The starting design was a 65-residue helical minibinder set against an ECF-subfamily sigma-24 subunit of RNA polymerase from Verrucomicrobiota.

Target: MQTALFPSSTLAEFYRFALLLTGNAKSAEEVMAETLTEVESQLSQFRNATSRQAWLATHIRERCLENNKSLPPTAPRLLRDDTDSGTSPEVLQIEAFLLAQRFHTLPEPERSALALFYLDLFKAEEIAEILKMDMHALSDTLGAARDLLRKALQAMRPETNQTS

Starting binder: QSRFERMRREFEEYLEIFLEILESGNPEEISRFRRELAYLALAVLVKRVFADFFDDDDDDDFLRR

Predicted structure:
Amino acid sequence: MQTALFPSSTLAEFYRFALLLTGNAKSAEEVMAETLTEVESQLSQFRNATSRQAWLATHIRERCLENNKSLPPTAPRLLRDDTDSGTSPEVLQIEAFLLAQRFHTLPEPERSALALFYLDLFKAEEIAEILKMDMHALSDTLGAARDLLRKALQAMRPETNQTS
Amino acid sequence: QSRFERMRREFEEYLEIFLEILESGNPEEISRFRRELAYLALAVLVKRVFADFFDDDDDDDFLRR
Repeated sequence: MQTALFPSSTLAEFYRFALLLTGNAKSAEEVMAETLTEVESQLSQFRNATSRQAWLATHIRERCLENNKSLPPTAPRLLRDDTDSGTSPEVLQIEAFLLAQRFHTLPEPERSALALFYLDLFKAEEIAEILKMDMHALSDTLGAARDLLRKALQAMRPETNQTS
Repeated sequence: QSRFERMRREFEEYLEIFLEILESGNPEEISRFRRELAYLALAVLVKRVFADFFDDDDDDDFLRR
């Protein structure tokens, strides 16, 4: 992999994007590896970093959506929870992976739009260009996507389900 | 707070190392790091999403981020 093409923080955002779209760590890793190899082989077509980043986001999305047509989102394995050592990370890992699974249930284009919105990588105008929609359509899409995710996250809260 | 900043830096270093490990073909190393990498990647998003939904009622300001 050619890390000199992108800062490490940028690669991390693209991996987060693939995780949100696939809901599966193995699939996200495969998409990242394939897409980074492709962008390297096509470097002569790009004039600047911005067009490389937009192209990469578009290609990651396309591959993730193709992979979702095949059978297997496999959730990452949970760590064991025998935990006198104060392993709070295991609880956070469960919540993190449930977030990814709930995100994966969102419909397109809402899932992609909201995933790009929560990345720290693109302005709204760039998101609209990646998704080939105008800004009014993007605003409507993000509003709908946020409402769907909020409902999904509120259904996860145990305190609303905890009654005597 | 500093734990979150350390986790963010560790994720960026972990991604580079994990991609090298993935190419090595060592399944035990791959399995050990996969779970941690995915967790570190998603932990940042958990904080962003929960801050979005629980700190303010700014439903009309999505595009200002």

The binder's first helix lay along the target's N-terminal stretch, around Ala12, Tyr15 and Arg16. Its second helix ran from target Glu29, across a hydrophobic surface including Leu19, Ala96 and Leu99, to Tyr118 and Arg146. A short third helix reached target Phe117.

All structures and binding changes described here were computed, and none was confirmed by measurement. Every mutation was in the binder, and each mutant was compared with its parent, the best design up to that point.

## Mutant 1: positions 34, 46 and 54

Arg34→Asn + Val46→Glu + Phe54→Trp caused a large predicted loss, and the mutant could not be placed reliably on the target. Arg34 had formed a salt bridge with target Glu29, Val46 had rested against target Ala96 and Leu99, and Phe54 had no consistent partner. Losing the charge pair and putting a carboxylate on a hydrophobic patch were both plausible costs.

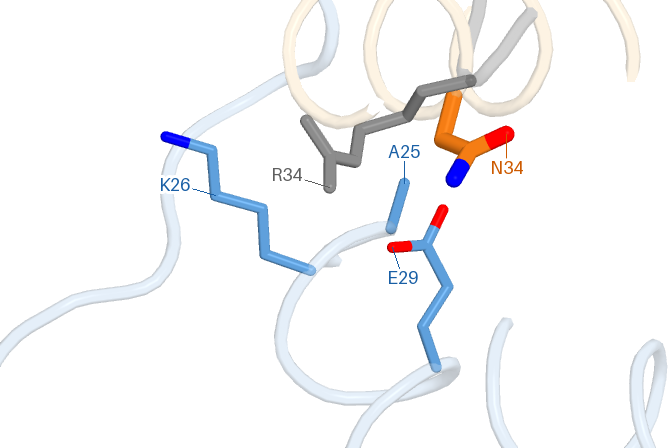
Arg34→Asn overlaid on the parent's pose near target Ala25, Lys26 and Glu29, with the old side chain gray, the new one orange and target residues blue. Throughout, dashed lines are the polar contacts of just the one model drawn; the description keeps to bonds found in a majority of the models.

## Mutant 2: position 15

With Leu15→Phe, the modelled interaction got stronger. Leucine had reached only target Leu11, whereas the ring also covered Ala12 and Tyr15, probably burying more nonpolar surface. In the second helix, binder Arg48 moved away from the like charge of target Arg16 and traded its salt bridge with Glu13 for one with Asp120. This mutant became the parent.

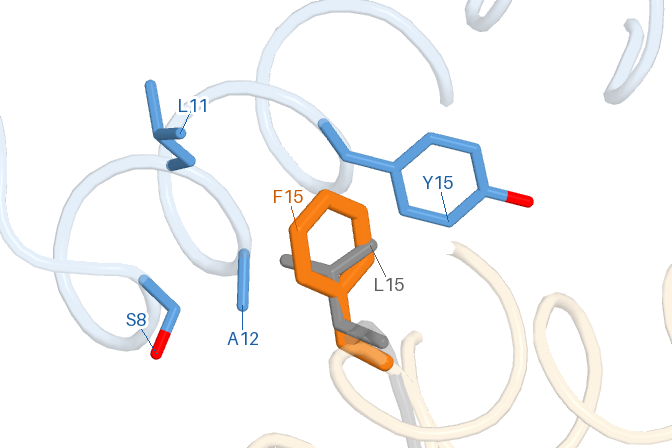
Leu15→Phe beside target Ser8, Leu11, Ala12 and Tyr15.

## Mutant 3: position 53

Phe53→Leu left predicted affinity about the same. Near the end of the second helix, phenylalanine had nestled among target Arg146, Leu149, Arg150 and Leu153. Leucine gave up Leu153 but kept the rest, and its backbone hydrogen-bonded to Arg150. An aromatic ring seemed dispensable here, though the parent kept it.

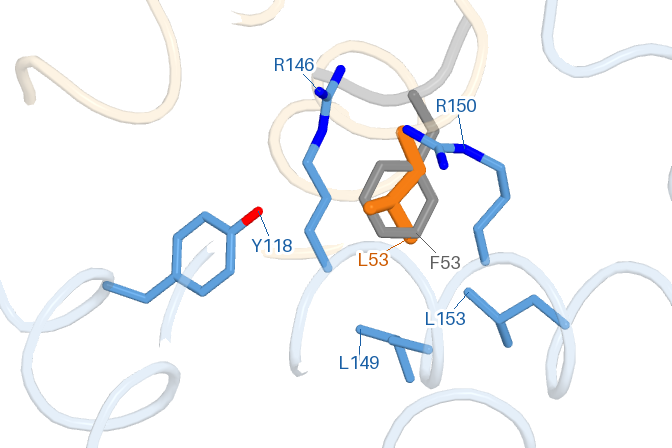
Phe53→Leu among target Tyr118, Arg146, Leu149, Arg150 and Leu153.

## Mutant 4: position 38

Ala38→Gly badly underperformed in silico, leaving the binding mode uncertain. The alanine had only grazed target Tyr15, Leu19 and Ala25, so lost contact seemed too small an explanation. Glycine's flexibility may have destabilized the second helix, which carried much of the interface.

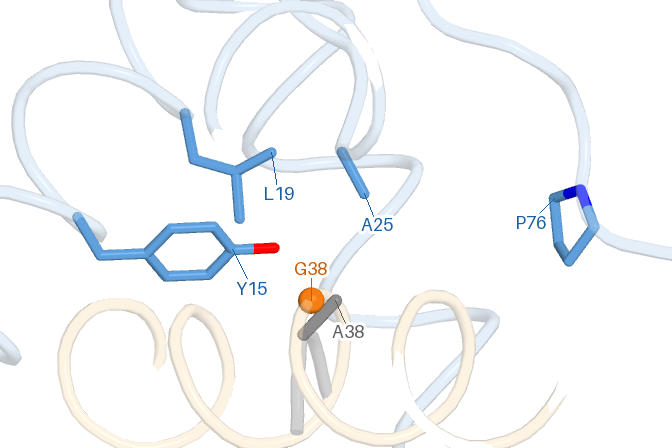
Ala38→Gly near target Tyr15, Leu19, Ala25 and Pro76.

## Mutant 5: positions 41, 50 and 62

For Ala41→Ser + Phe50→Tyr + Phe62→Leu, predicted affinity decreased sharply. Ala41 had leaned against target Arg16, while serine touched Tyr15 and hydrogen-bonded to Arg16 through its backbone. Tyr50 found a new contact with target Glu95, and neither residue at 62 engaged the target consistently. Binder Phe11 lost target Tyr15, but these modest changes did not explain so large a drop.

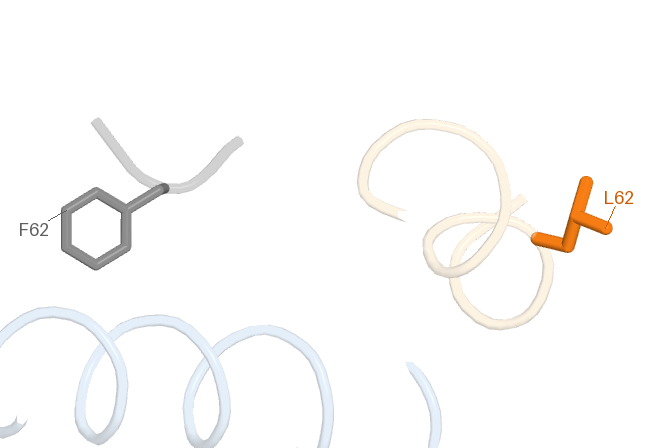
Phe62→Leu with the old binder overlaid on the new pose and no target residue close enough to draw.

## Mutant 6: position 12

Glu12→Lys was far inferior by the score and yielded no trustworthy complex. The first-helix glutamate had sat against target Ser9 and Ala12, close to the like charge of Glu13. Reversing the charge looked helpful on paper, and the parent's contacts did not reveal why it cost so much.

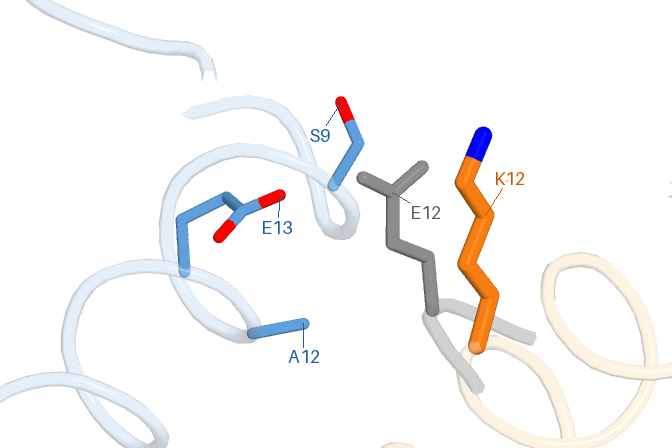
Glu12→Lys beside target Ser9, Ala12 and Glu13.

## Mutant 7: position 62

Phe62→Tyr made no appreciable difference to the modelled interaction. This third-helix position had touched the target in the starting design, but it had no persistent contact in either the parent or this mutant. The added hydroxyl apparently found nothing to hold, and it was not kept.

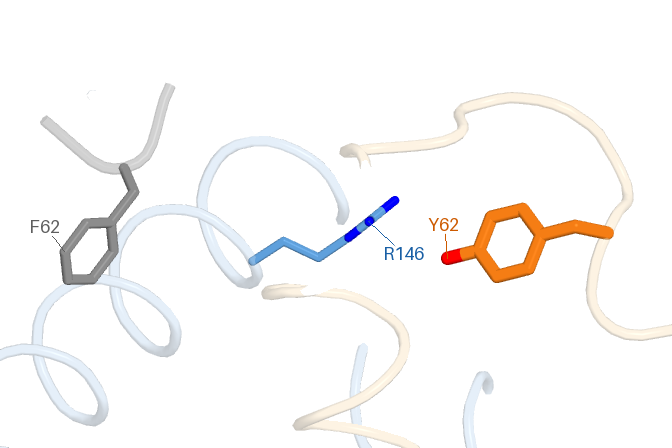
Phe62→Tyr near target Arg146, with the old binder overlaid on the new pose.

## Mutant 8: positions 12, 19 and 53

A large predicted loss followed Glu12→Tyr + Leu19→Ile + Phe53→Tyr, with no dependable placement of the binder. Glu12 had contacted target Ser9 and Ala12, Leu19 had touched target Gln2, and Phe53 had occupied the site by target Leu149. Either tyrosine could have crowded its neighbors, but their effects could not be separated from the isoleucine's.

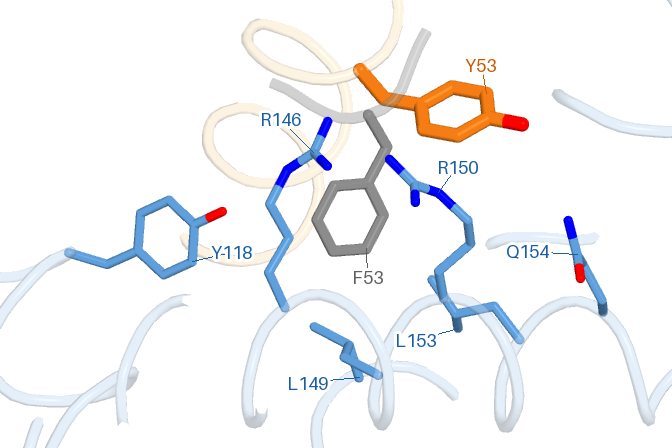
Phe53→Tyr overlaid on the parent's pose among target Tyr118, Arg146, Leu149, Arg150, Leu153 and Gln154.

## Mutant 9: positions 12, 34 and 42

Glu12→Asp + Arg34→Val + Leu42→Phe made the modelled interaction much weaker, and the pose was unresolved. Aspartate shortened the side chain facing target Ser9 and Ala12, and phenylalanine replaced a leucine lying against target Leu19, Ala96 and Ala100. Valine could not preserve the salt bridge to target Glu29. As in mutant 1, that made Arg34's removal a suspect, without proving the case.

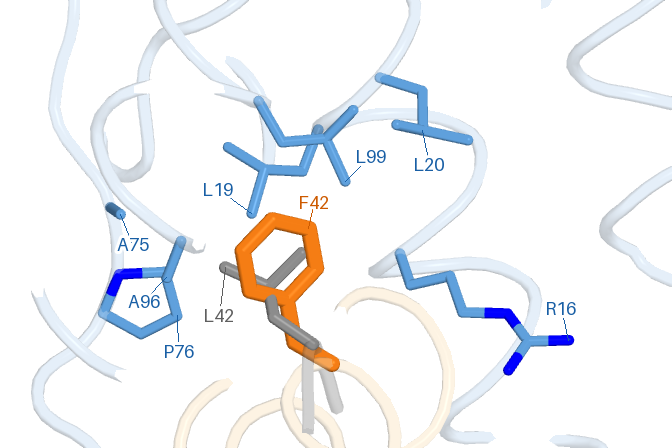
Leu42→Phe among target Arg16, Leu19, Leu20, Ala75, Pro76, Ala96 and Leu99.

## Mutant 10: positions 8, 11 and 49

Predicted affinity fell steeply with Arg8→His + Phe11→Ile + Val49→Met, and no convincing complex emerged. In the parent, Arg8 had bridged to target Glu13 and Asp120, Phe11 had covered target Ala12, Tyr15 and Arg16, and Val49 had sat against target Leu99 and Tyr118. A mostly neutral histidine, a lost ring or a longer chain in a snug site could each have contributed.

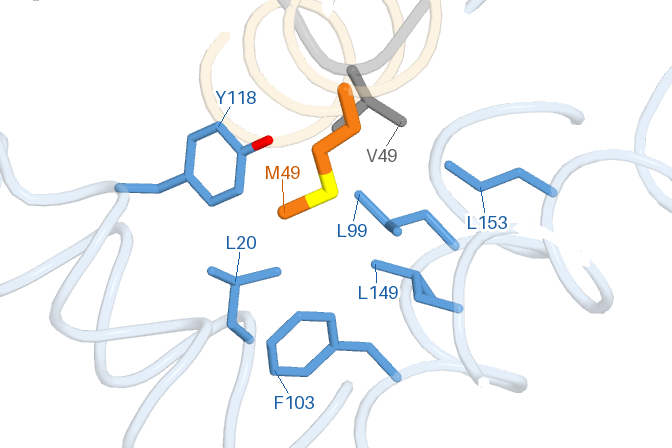
Val49→Met among target Leu20, Leu99, Phe103, Tyr118, Leu149 and Leu153.

## Mutant 11: position 53

Phe53→Trp underperformed by a wide margin in silico, and the binder's position became doubtful. The space among target Arg146, Leu149, Arg150 and Leu153 had accepted both phenylalanine and the smaller leucine. Tryptophan's double ring was probably too bulky for it.

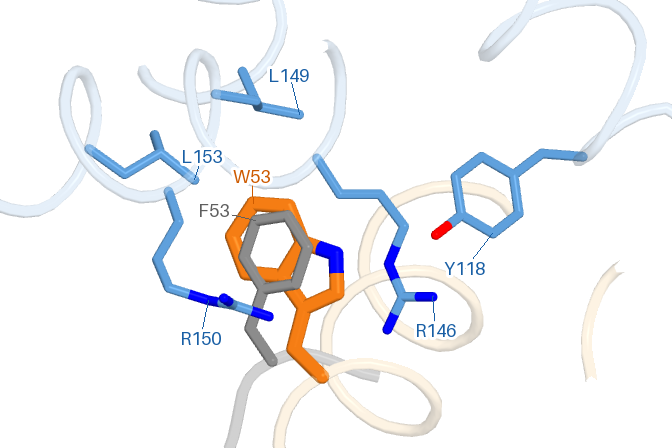
Phe53→Trp among target Tyr118, Arg146, Leu149, Arg150 and Leu153.

## Mutant 12: positions 36, 38 and 46

Glu36→Arg + Ala38→Val + Val46→Tyr produced a predicted gain. Position 36 stayed clear of the target, while Val38 made firm contact with target Leu19, which alanine had only brushed. Val46 had touched target Glu95 and Ala96; tyrosine extended to Leu92 and Leu99 as well and hydrogen-bonded to Glu95. Fuller packing along the second helix was a likely explanation, though no mutation was tested alone. All three were carried forward.

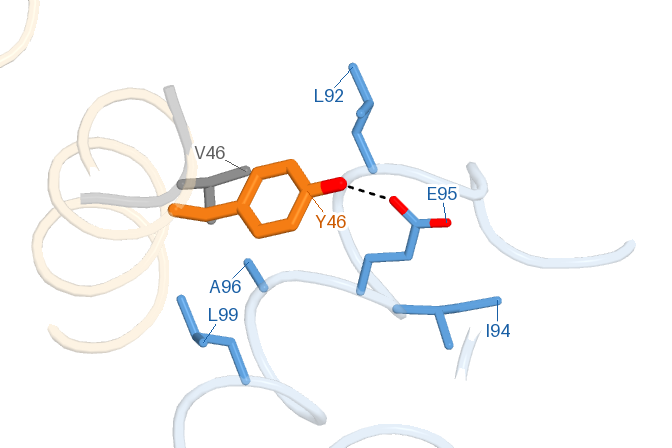
Val46→Tyr against target Leu92, Ile94, Glu95, Ala96 and Leu99.

## Mutant 13: positions 4, 10 and 11

Predicted affinity increased with Phe4→Tyr + Glu10→Arg + Phe11→Tyr. Position 4, previously unengaged, now hydrogen-bonded to target Asp120, while position 10 remained without a partner. Tyr11 lost phenylalanine's contact with target Tyr15 but stayed against Ala12 and Arg16 and hydrogen-bonded to their backbone. Binder Arg8 also gained a salt bridge with target Glu13. The hydroxyls may have helped anchor the first helix, but the credit belonged to the set, which became the parent.

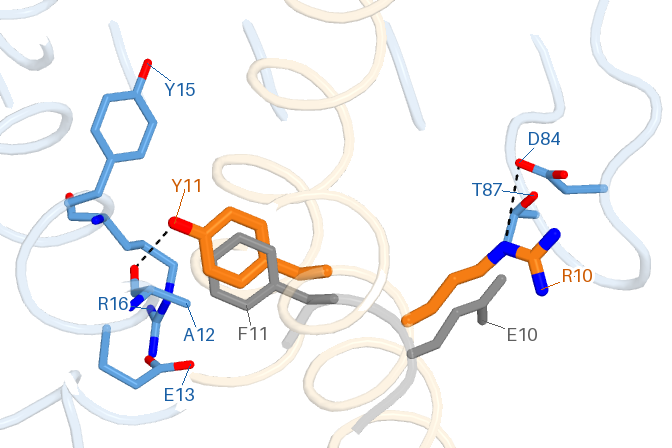
Phe11→Tyr and Glu10→Arg with target Ala12, Glu13, Tyr15, Arg16, Asp84 and Thr87.

## Mutant 14: position 23

Glu23→Arg brought neither a predicted gain nor a loss. Both side chains, at the end of the first helix, lacked a lasting contact with the target, which probably made the charge reversal harmless. The parent stayed as it was.

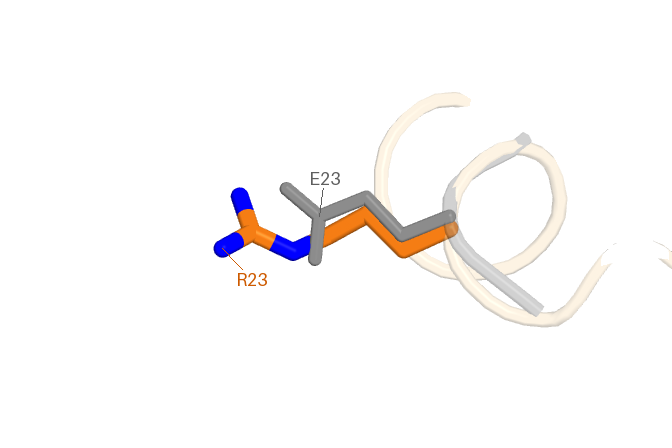
Glu23→Arg with the old binder overlaid on the new pose and no target residue near enough to show.

## Mutant 15: positions 8, 23 and 43

Arg8→Lys + Glu23→Arg + Ala43→Ile was about level with the parent by the score. Lysine kept arginine's hydrogen bond to the backbone of target Leu119 but lost the salt bridge with Glu13. Ile43 reached target Leu92, where alanine had only skimmed Ala96, and position 23 again had no partner. Small gains and losses may have cancelled, and none of the mutations was retained.

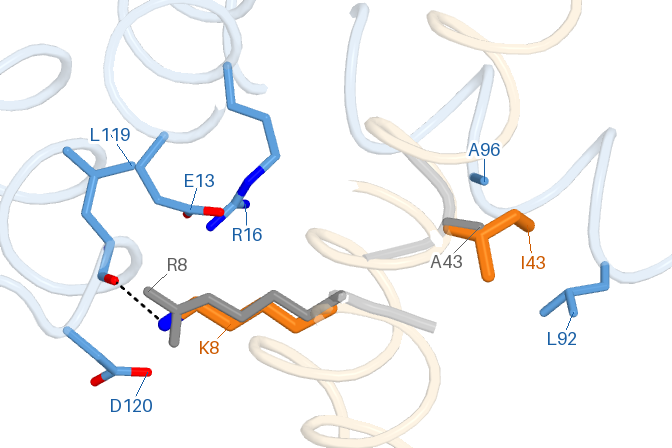
Arg8→Lys and Ala43→Ile with target Glu13, Arg16, Leu92, Ala96, Leu119 and Asp120.

## Mutant 16: positions 41, 52 and 53

The modelled interaction got far weaker with Ala41→Phe + Asp52→His + Phe53→Gln, and no reliable pose was found. Ala41 had sat against target Arg16, perhaps leaving little room for a ring. Histidine removed the negative charge of Asp52, which had paired with target Arg146 and hydrogen-bonded to Tyr118. Glutamine put a polar group where Phe53 had met target Leu149 and Leu153. Any of these could have been costly.

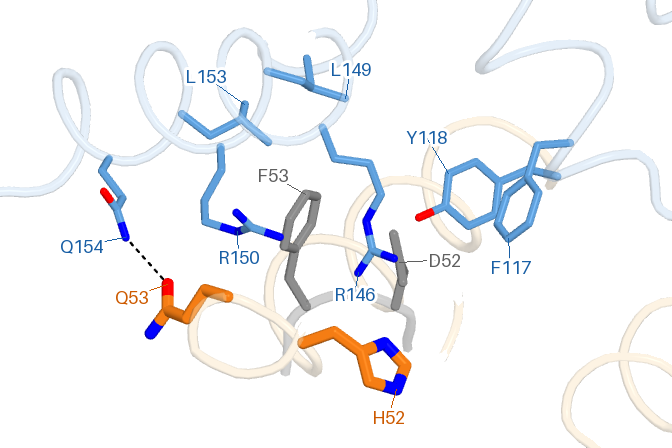
Phe53→Gln and Asp52→His among target Phe117, Tyr118, Arg146, Leu149, Arg150, Leu153 and Gln154.

## Mutant 17: positions 8, 14 and 53

Arg8→Tyr + Tyr14→Glu + Phe53→Gln gave a large predicted loss, and the binder shifted on the target. Tyr8 hydrogen-bonded to target Glu13 but lacked arginine's salt bridge and its bond to the Leu119 backbone. Of Phe53's target neighbors, Gln53 kept only Arg150. Position 14 made no regular contact before or after. Loosening the grip at two distant sites may have let the binder slide.

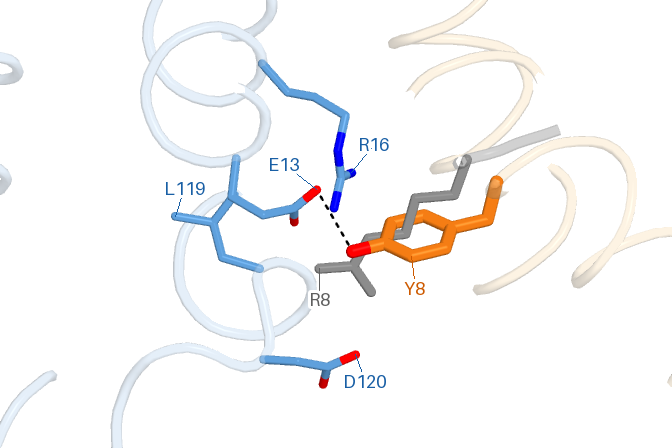
Arg8→Tyr beside target Glu13, Arg16, Leu119 and Asp120.

## Mutant 18: positions 12, 39 and 42

With Glu12→Val + Tyr39→Gln + Leu42→Tyr, predicted affinity was essentially unchanged. Val12 kept target Ser9 and Ala12 without the like charge near Glu13. Gln39 held target Leu79 and Phe97 but lost Gln93. Tyr42 retained leucine's contacts with target Pro76, Phe97 and Ala100 and added Leu19, Leu20, Ala96 and His104. A ring could therefore fit at 42, but the broader contact brought no net advantage in this combination, and the parent was kept.

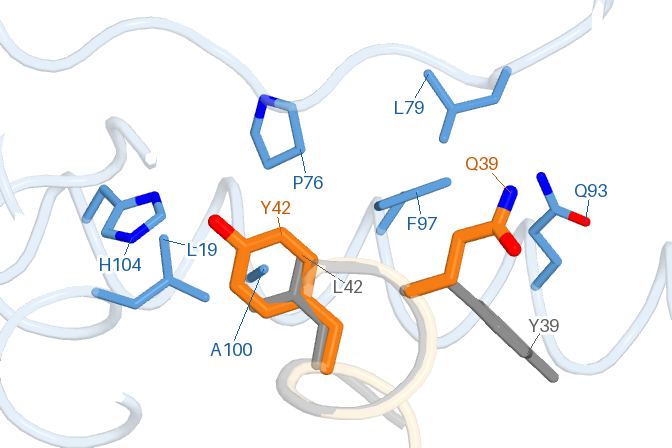
Leu42→Tyr and Tyr39→Gln among target Leu19, Pro76, Leu79, Gln93, Phe97, Ala100 and His104.

## What this target wants

The best design overall was mutant 13, which carried Phe4→Tyr + Glu10→Arg + Phe11→Tyr + Leu15→Phe + Glu36→Arg + Ala38→Val + Val46→Tyr. It far outperformed the starting design in silico, and its interface was predicted with confidence.

Final binder: QSRYERMRRRYEEYFEIFLEILESGNPEEISRFRRRLVYLALAVLYKRVFADFFDDDDDDDFLRR

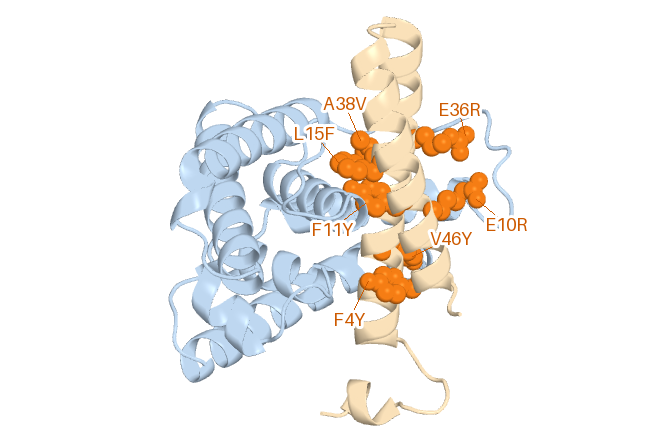
The final complex, with the target pale blue, the binder pale orange and side chains that differ from the start as orange spheres.

On the binder's first helix, the predictions favored phenylalanine at 15 against target Leu11, Ala12 and Tyr15, the only gain traced to a single mutation. As part of a set, they also favored tyrosines at 4 and 11, hydrogen-bonding to target Asp120 and to the backbone of Ala12 and Arg16.

On the second helix, they favored a hydrophobic face, with Val38 on target Leu19, binder Leu42, Leu45 and Val49 in the middle, and Tyr46 covering target Leu92 and Leu99 while bonding to Glu95. Position 53 suited phenylalanine or leucine. Salt bridges flanked this face, joining binder Arg8, Arg34, Arg48 and Asp52 to target Glu13, Glu29, Asp120 and Arg146, respectively, although none was tested in isolation.

The clearest things to avoid, according to the predictions, were glycine at 38, lysine at 12 and tryptophan at 53. Glutamate at 46, glutamine at 53, replacements for Ala41 and the removal of Arg34 appeared only in combinations with large predicted losses, so they deserved caution too.